The target is a DUF1353 domain-containing protein from Halomonas, possibly a single domain of it. Its site is a largely helical surface where leucine, isoleucine and tryptophan side chains form a hydrophobic patch bordered by arginines.

Target sequence: MQVEIPHRLLTTRAPSDAPAPWARHATRWMVASTWVVIADGKRFEIPVGFVFDGSSVPRLLWWLWPPGYAPAWEAACFHDWCYAFGYRRVSKRFADDAFRSIMLRQGARPWIARIFHAAVSRFGRGGW

Starting minibinder, 71 residues: MSRALRRFLRRIEAIVSLFVAGEEDDEEDSEEFEEDLSNYLVQKFSNFLEGREPKSVYRRIIREIFRRVRQ

Folding the sequences together gives this model.
């Protein structure tokens, strides 16, 4: 999958009362500036105020790569968006493949991206 | 053996299993994975096993797990 990310993801700590039914953890981030991802020629604008916690990533991977691990953090933001709002526009496979492709573009080692992709493919559950 | 060590080994096994479940598997990727994971574990958990050559210990553990998972 081809991925372009013109600008890095900017976040703040999410307000404690921000509505995020897709999030499962107390530690949450909020998109601070509209974030653009172009995946296979499709433009996605992740809006300011989107709250995510990387809950689409199994806990096992957080043990070794915490959500603040930059390549996985950005991939998790886009992936959480797809699972929460994009499931009518893209397939689960598209979202999971995008996770790997975003990680690779953001400097992740291939074996790490492979592990994350296998994990979200096997255990990820979204609107589908 | 401690509960912490058992939990650590189970987690490593799960990581190796996820790598094996990935679609692109060949010998060169497997050797690179073992080396890179060993280096990563040494960096992240340098004191966990309390050994003088922690990379060789992690590498042996990973290889044993890899063999078992591939069976």

All structures here are predicted, and every binding outcome is inferred from them rather than measured.

At the start, binder helix 1 lays Phe8, Arg11 and Ile12 against target Trp63, while Ile15, Leu18 and Phe19 gather around target Ile115. Binder helix 2 meets target Trp111 through Phe33, Asp36, Leu37 and Tyr40, and a loop joins the two helices. Each trial mutates the best design so far, called the current lead. Residues named with numbers of 60 and above are the target's, and the rest are the binder's.

Trial 1 makes Leu37→Lys in helix 2, where the leucine rests against target Trp111. Our model estimates that the mutation greatly diminishes binding. No reliable bound pose emerges, probably because a charged amine is costly to bury against a hydrophobic surface.

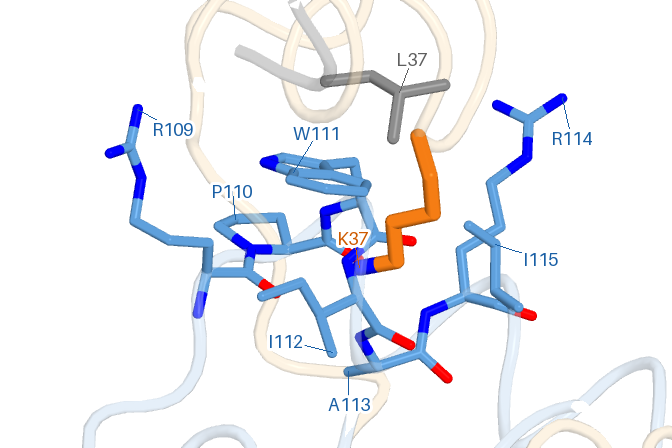
Leu37→Lys laid onto the earlier pose near target Trp111 and Ile115, with the old side chain gray, the new one orange and target residues blue. Dashes in these pictures mark polar contacts in a single prediction; a bond that most other predictions lack is treated as absent in the text.

Trial 2 pairs Leu18→Val in helix 1 with Asp25→Glu in the loop. Leu18 covers target Ile115, Ala118 and Ala119, while Asp25 only grazes Arg114. With these mutations, the binder likely ranks below the current lead. Val18 keeps both alanines but loses Ile115, Glu25 finds no lasting partner, and Phe19 loses its backbone hydrogen bond to Arg114. Valine's shorter reach may be responsible, though the two mutations are not tested apart.

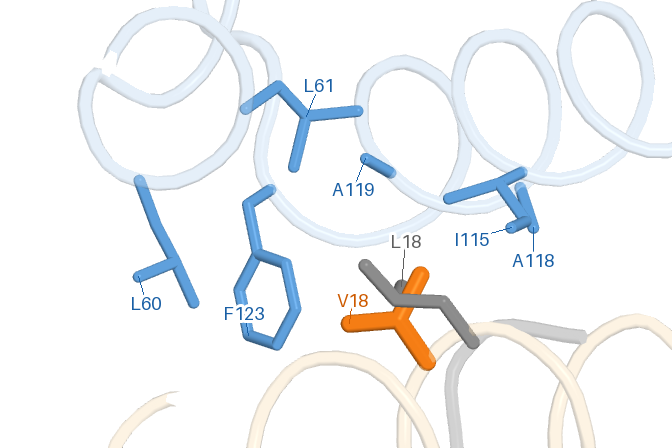
Leu18→Val beside target Ile115, Ala118 and Ala119.

Trial 3 makes Arg11→Lys in helix 1, where the arginine lies across target Leu60 and Trp63. Scored against the target, the variant shows a predicted loss in affinity. Lysine keeps the charge and both partners, and only the contact of Ala14 with Leu60 disappears, so the contacts explain little.

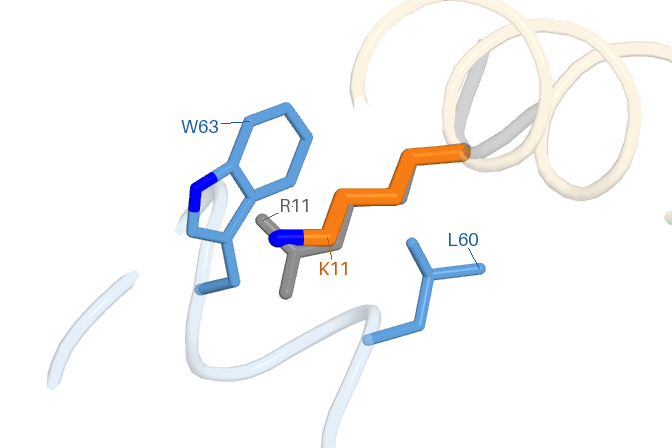
Arg11→Lys beside target Leu60 and Trp63.

Trial 4 combines Glu32→Asp and Phe45→Arg in helix 2. Glu32 hardly reaches target Arg109, whereas Phe45 sits against Trp63 and Leu64. Our model estimates that the pair sharply weakens binding, and it cannot place the binder with confidence. Trading an aromatic ring for a charge on the hydrophobic patch is the likelier cause, although Asp32 may contribute.

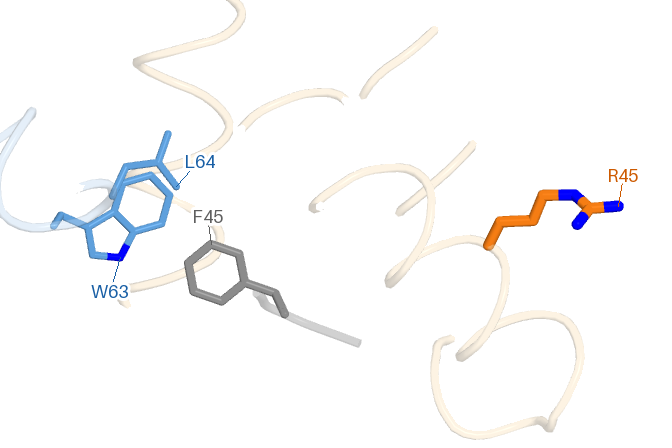
Phe45→Arg laid onto the earlier pose beside target Trp63 and Leu64.

Trial 5 brings Asp29→Glu in the loop and Phe33→Leu in helix 2. Asp29 has no stable target partner, and Phe33 leans on Trp111. With both, the binder likely ranks above the current lead, and they are carried forward. Glu29 also stays free, Leu33 meets target Pro110, and Asp26 gains a salt bridge to Arg114 as Phe19 loses its backbone hydrogen bond there. A smaller residue at 33 may let the loop settle differently, but neither mutation can be credited alone.

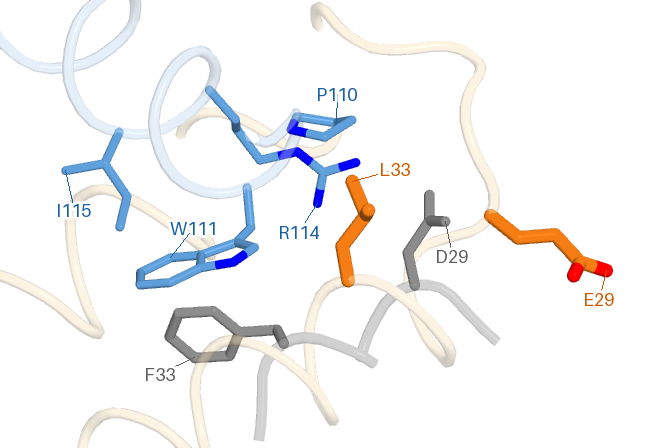
Phe33→Leu and Asp29→Glu with target Pro110, Trp111 and Arg114.

Trial 6 makes Glu28→Tyr in the loop, where the glutamate touches target Pro110 and forms a backbone hydrogen bond to Arg114. The variant shows a computed gain in affinity and becomes the current lead. Tyr28 keeps both interactions and reaches Leu104, although Ile15 and Leu37 slip off Ile115. An aromatic ring plausibly suits the nonpolar surface around Pro110 better than a carboxylate does.

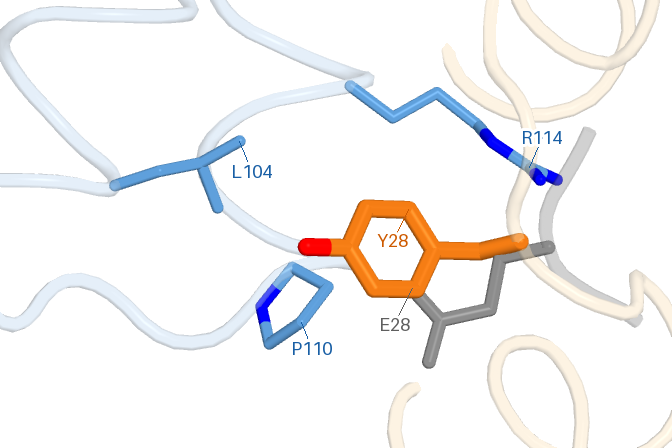
Glu28→Tyr beside target Leu104, Pro110 and Arg114.

Trial 7 joins Arg11→Ser to Leu33→Tyr. Arg11 contacts target Leu60 and Trp63, and Leu33 now touches both Pro110 and Trp111. Our model estimates that binding falls steeply, with no dependable pose. Serine may be too short to cover Trp63, tyrosine may crowd the space beside Pro110, or both.

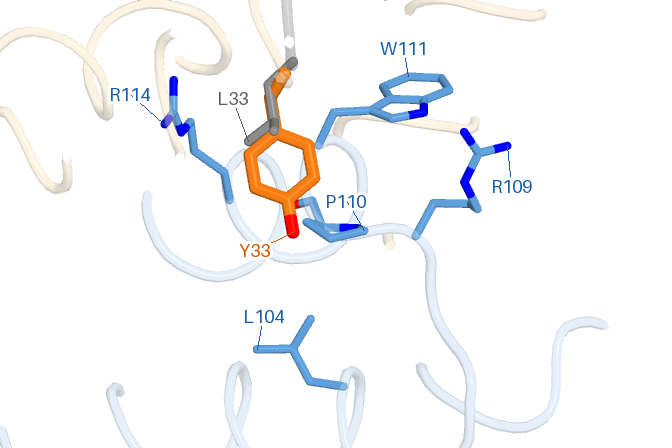
Leu33→Tyr laid onto the earlier pose near target Pro110 and Trp111.

Trial 8 makes Leu37→Val at the contact with target Trp111. With valine, the binder likely ranks alongside the current lead, which stays in place. Val37 still meets Trp111, suggesting that a somewhat smaller aliphatic group suffices. Elsewhere, Ile15 regains Ile115 and Ala21 reaches Arg122, while Tyr28 leaves Leu104 and Asp36 loses its salt bridge to Arg109.

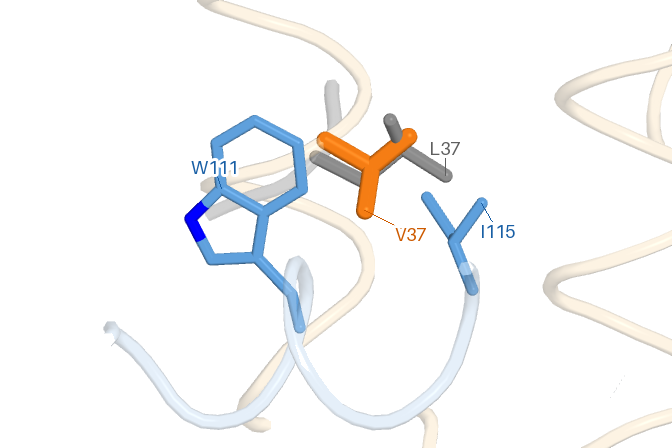
Leu37→Val beside target Trp111 and Ile115.

Trial 9 makes Leu18→Ile, where helix 1 covers target Ile115, Ala118 and Ala119. Scored against the target, the variant shows essentially no change in predicted affinity, and leucine stays. Ile18 holds those partners and adds Phe123, while the Asp36 salt bridge again lapses. The two isomers seem to fill this spot about equally well.

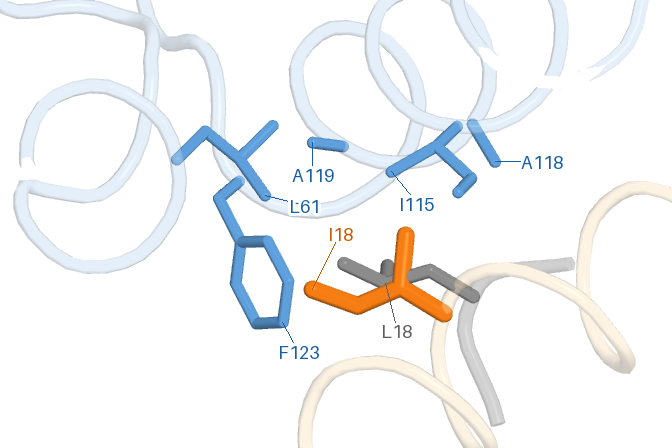
Leu18→Ile among target Ile115, Ala118, Ala119 and Phe123.

Trial 10 makes Leu37→Trp, again opposite target Trp111. Our model estimates a large drop in binding and finds no convincing pose. Tryptophan is hydrophobic, but its rigid double ring is probably too bulky for the gap between helix 2 and the target.

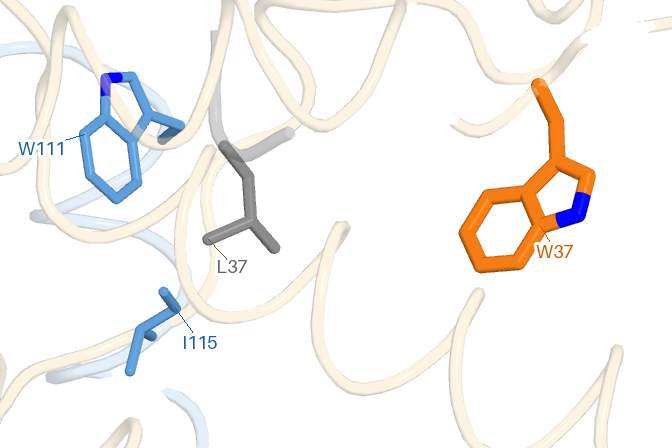
Leu37→Trp laid onto the earlier pose beside target Trp111 and Ile115.

Trial 11 makes Leu33→Val, where the leucine spans target Pro110 and Trp111. With this mutation, the binder likely ranks far below the current lead. Val33 keeps only Trp111, Asp25 loses its hold on target Arg100 and His117, and Tyr28 leaves Leu104. New hydrogen bonds from Tyr40 and Lys44 to the target backbone apparently do not compensate. Leucine's longer reach may help position the loop, and valine is also less comfortable in a helix.

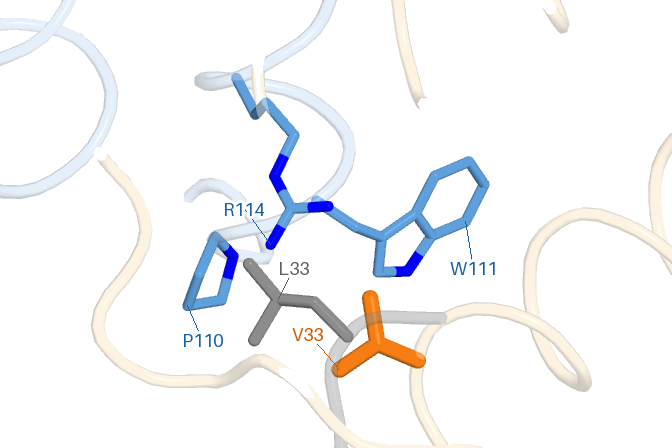
Leu33→Val beside target Pro110, Trp111 and Arg114.

Trial 12 makes Leu37→Ala at the helix 2 contact with target Trp111. The variant shows a large computed loss in affinity, and its placement is uncertain. Alanine favors helices, so the likely trouble is the hollow left when a methyl group replaces leucine's side chain.

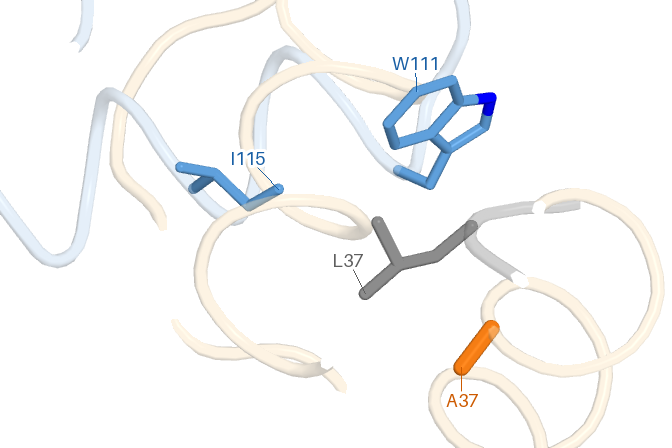
Leu37→Ala laid onto the earlier pose beside target Trp111 and Ile115.

Trial 13 combines Tyr28→Asn and Leu37→Gln. Tyr28 lies on target Leu104 and Pro110 and has a backbone hydrogen bond to Arg114, while Leu37 faces Trp111. Our model estimates that binding is much diminished, and no trustworthy complex forms. Both mutations put polar amides at nonpolar contacts, a plausible cost that cannot be divided between them.

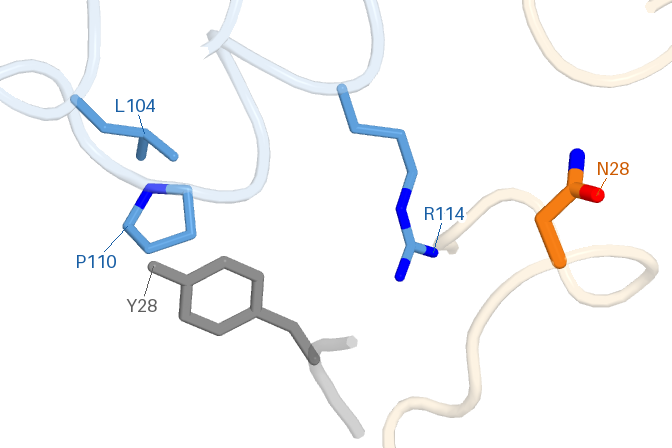
Tyr28→Asn laid onto the earlier pose near target Leu104, Pro110 and Arg114.

Trial 14 repeats Leu37→Lys beside target Trp111, now in a binder carrying Tyr28, Glu29 and Leu33. With lysine, the binder likely ranks far below the current lead, again without a reliable pose. The changes around the loop do not appear to make a charge here any more acceptable.

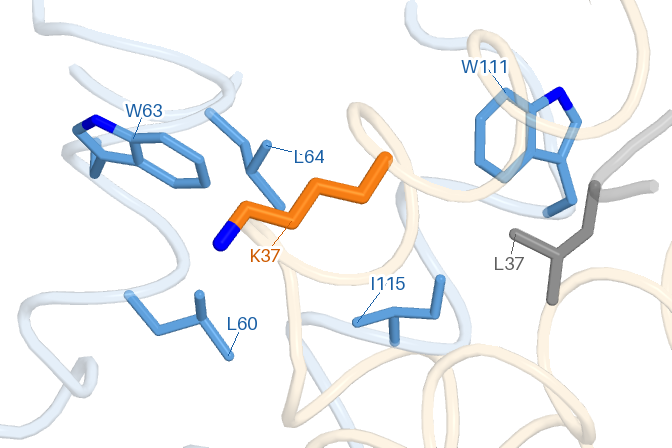
Leu37→Lys laid onto the earlier pose near target Leu64, Trp111 and Ile115.

Trial 15 makes Glu23→Pro at the end of helix 1, where the glutamate rests against target Arg114. Predicted affinity is about unchanged, and the mutation is not kept. Pro23 touches His117 instead, Phe19 recovers its backbone hydrogen bond to Arg114, and Asp25 trades its backbone hydrogen bond to Arg100 for a salt bridge. Proline is perhaps tolerated because the helix is already giving way to the loop.

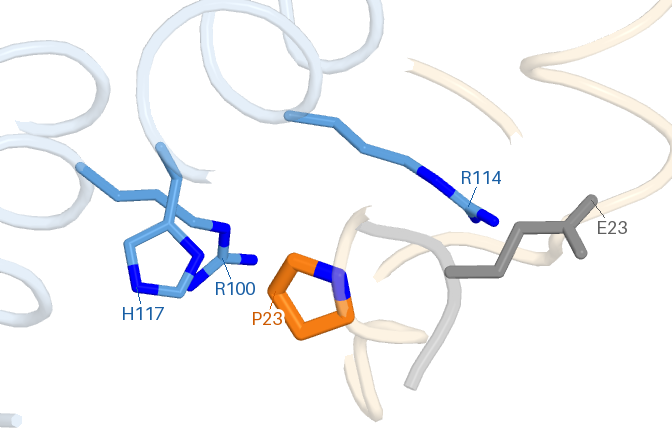
Glu23→Pro near target Arg100, Arg114 and His117, with the old binder laid onto the new pose.

Trial 16 makes Ile15→Leu in helix 1, where the isoleucine contacts target Leu60 and Leu64. Our model estimates that binding hardly changes, so isoleucine remains. Leu15 keeps Leu64 and exchanges Leu60 for Trp65 and Ile115, which looks like an even trade within one hydrophobic patch.

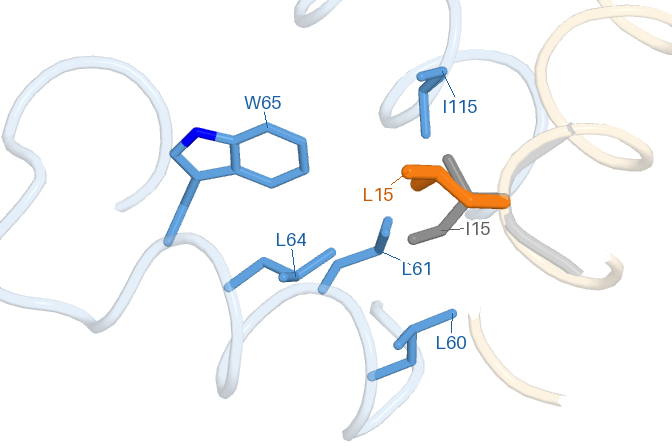
Ile15→Leu among target Leu60, Leu64, Trp65 and Ile115.

Trial 17 pairs Asp25→Arg in the loop with Asp36→Ala in helix 2. Asp25 has a backbone hydrogen bond to target Arg100 and touches His117, while Asp36 forms a salt bridge with Arg109 and lies against Trp111. With the pair, the binder likely ranks far below the current lead. Neither new residue holds a target contact, Tyr28 leaves Leu104 and Pro110, and Ser30 loses its hydrogen bond to Arg114. A positive charge may drive the loop from this arginine-rich edge, though the lost cover on Trp111 could also matter.

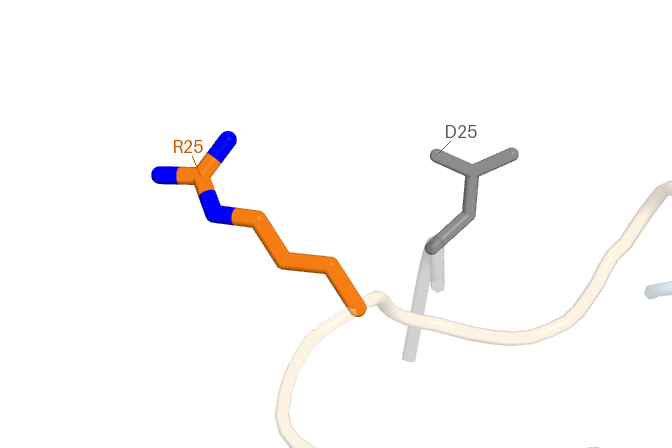
Asp25→Arg, with the old binder laid onto the new pose and no target residue close enough to draw.

Trial 18 combines Phe19→Trp and Asp36→Thr. Phe19 sits on target Arg114 and Ile115, and Asp36 engages Arg109 and Trp111. Scored against the target, the variant shows a large predicted loss in affinity. Trp19 adds Trp111 and a backbone hydrogen bond to Arg114, and Thr36 keeps only Trp111. In the loop, Glu24 engages Arg114, but Asp26 loses its salt bridge there and Asp25 leaves Arg100 and His117. The larger ring may displace the loop, or the β-branched threonine may strain helix 2.

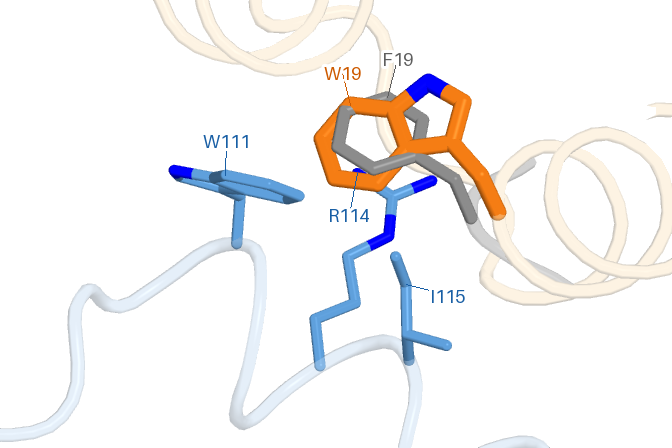
Phe19→Trp beside target Trp111, Arg114 and Ile115.

Trial 19 makes Asp36→Asn, replacing the helix 2 residue that pairs with target Arg109 and touches Trp111. Our model estimates that the mutation boosts binding, and it is kept. Asn36 stays on Trp111 without the salt bridge. Ile15 and Leu37 regain Ile115 and Ala21 reaches Arg122, while Tyr28 leaves Leu104. A neutral amide of similar shape may be easier to bury beside the tryptophan, letting both helices settle around Ile115.

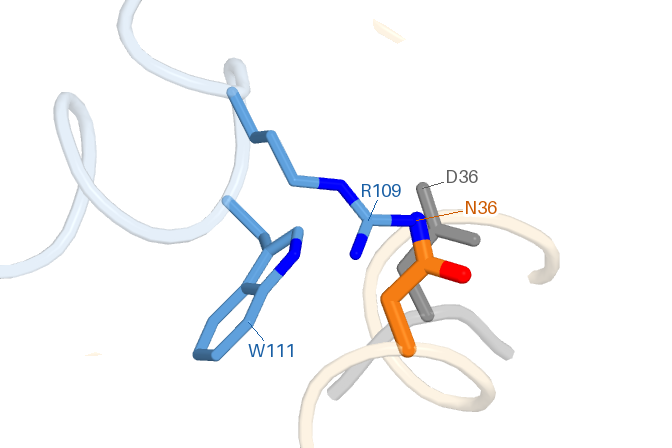
Asp36→Asn beside target Arg109 and Trp111.

The best design is that of trial 19, carrying Glu28→Tyr, Asp29→Glu, Phe33→Leu and Asp36→Asn. It is predicted to bind far better than the start, and its interface is modelled with confidence.

Final sequence: MSRALRRFLRRIEAIVSLFVAGEEDDEYESEELEENLSNYLVQKFSNFLEGREPKSVYRRIIREIFRRVRQ

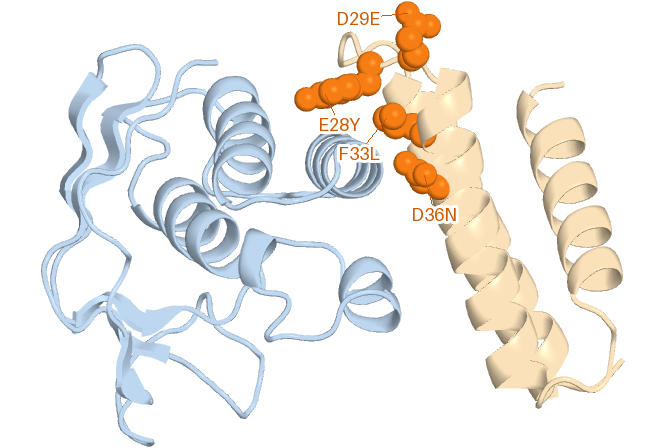
The whole final complex, with the target pale blue, the binder pale orange and the side chains that differ from the start as orange spheres.

The predictions favor a binder that covers the target's hydrophobic patch with closely fitting aliphatic side chains. Binder position 37, against Trp111, takes leucine or valine, whereas alanine, tryptophan and lysine each bring a large predicted loss. Position 33 does best with leucine spanning Pro110 and Trp111, and valine is a poor substitute there. Positions 15 and 18 accept leucine or isoleucine, and position 11 prefers arginine to lysine. Phe8, Ile12 and Tyr40 cover the stretch from target Trp63 to Trp65, but are never varied.

At the rim, the predictions favor tyrosine over glutamate at 28, beside Pro110, and asparagine over aspartate at 36, even at the price of a salt bridge. The best design also holds target Arg100 through Asp25, and Arg114 through Asp26, Tyr28 and Ser30. Variants that pull Asp25 off both Arg100 and His117 are predicted to bind much more weakly, even when they gain contacts elsewhere. Arginine at 25 or 45, tryptophan at 19, tyrosine at 33, serine at 11 and polar amides at 28 or 37 are best avoided too, although each is seen only together with another mutation.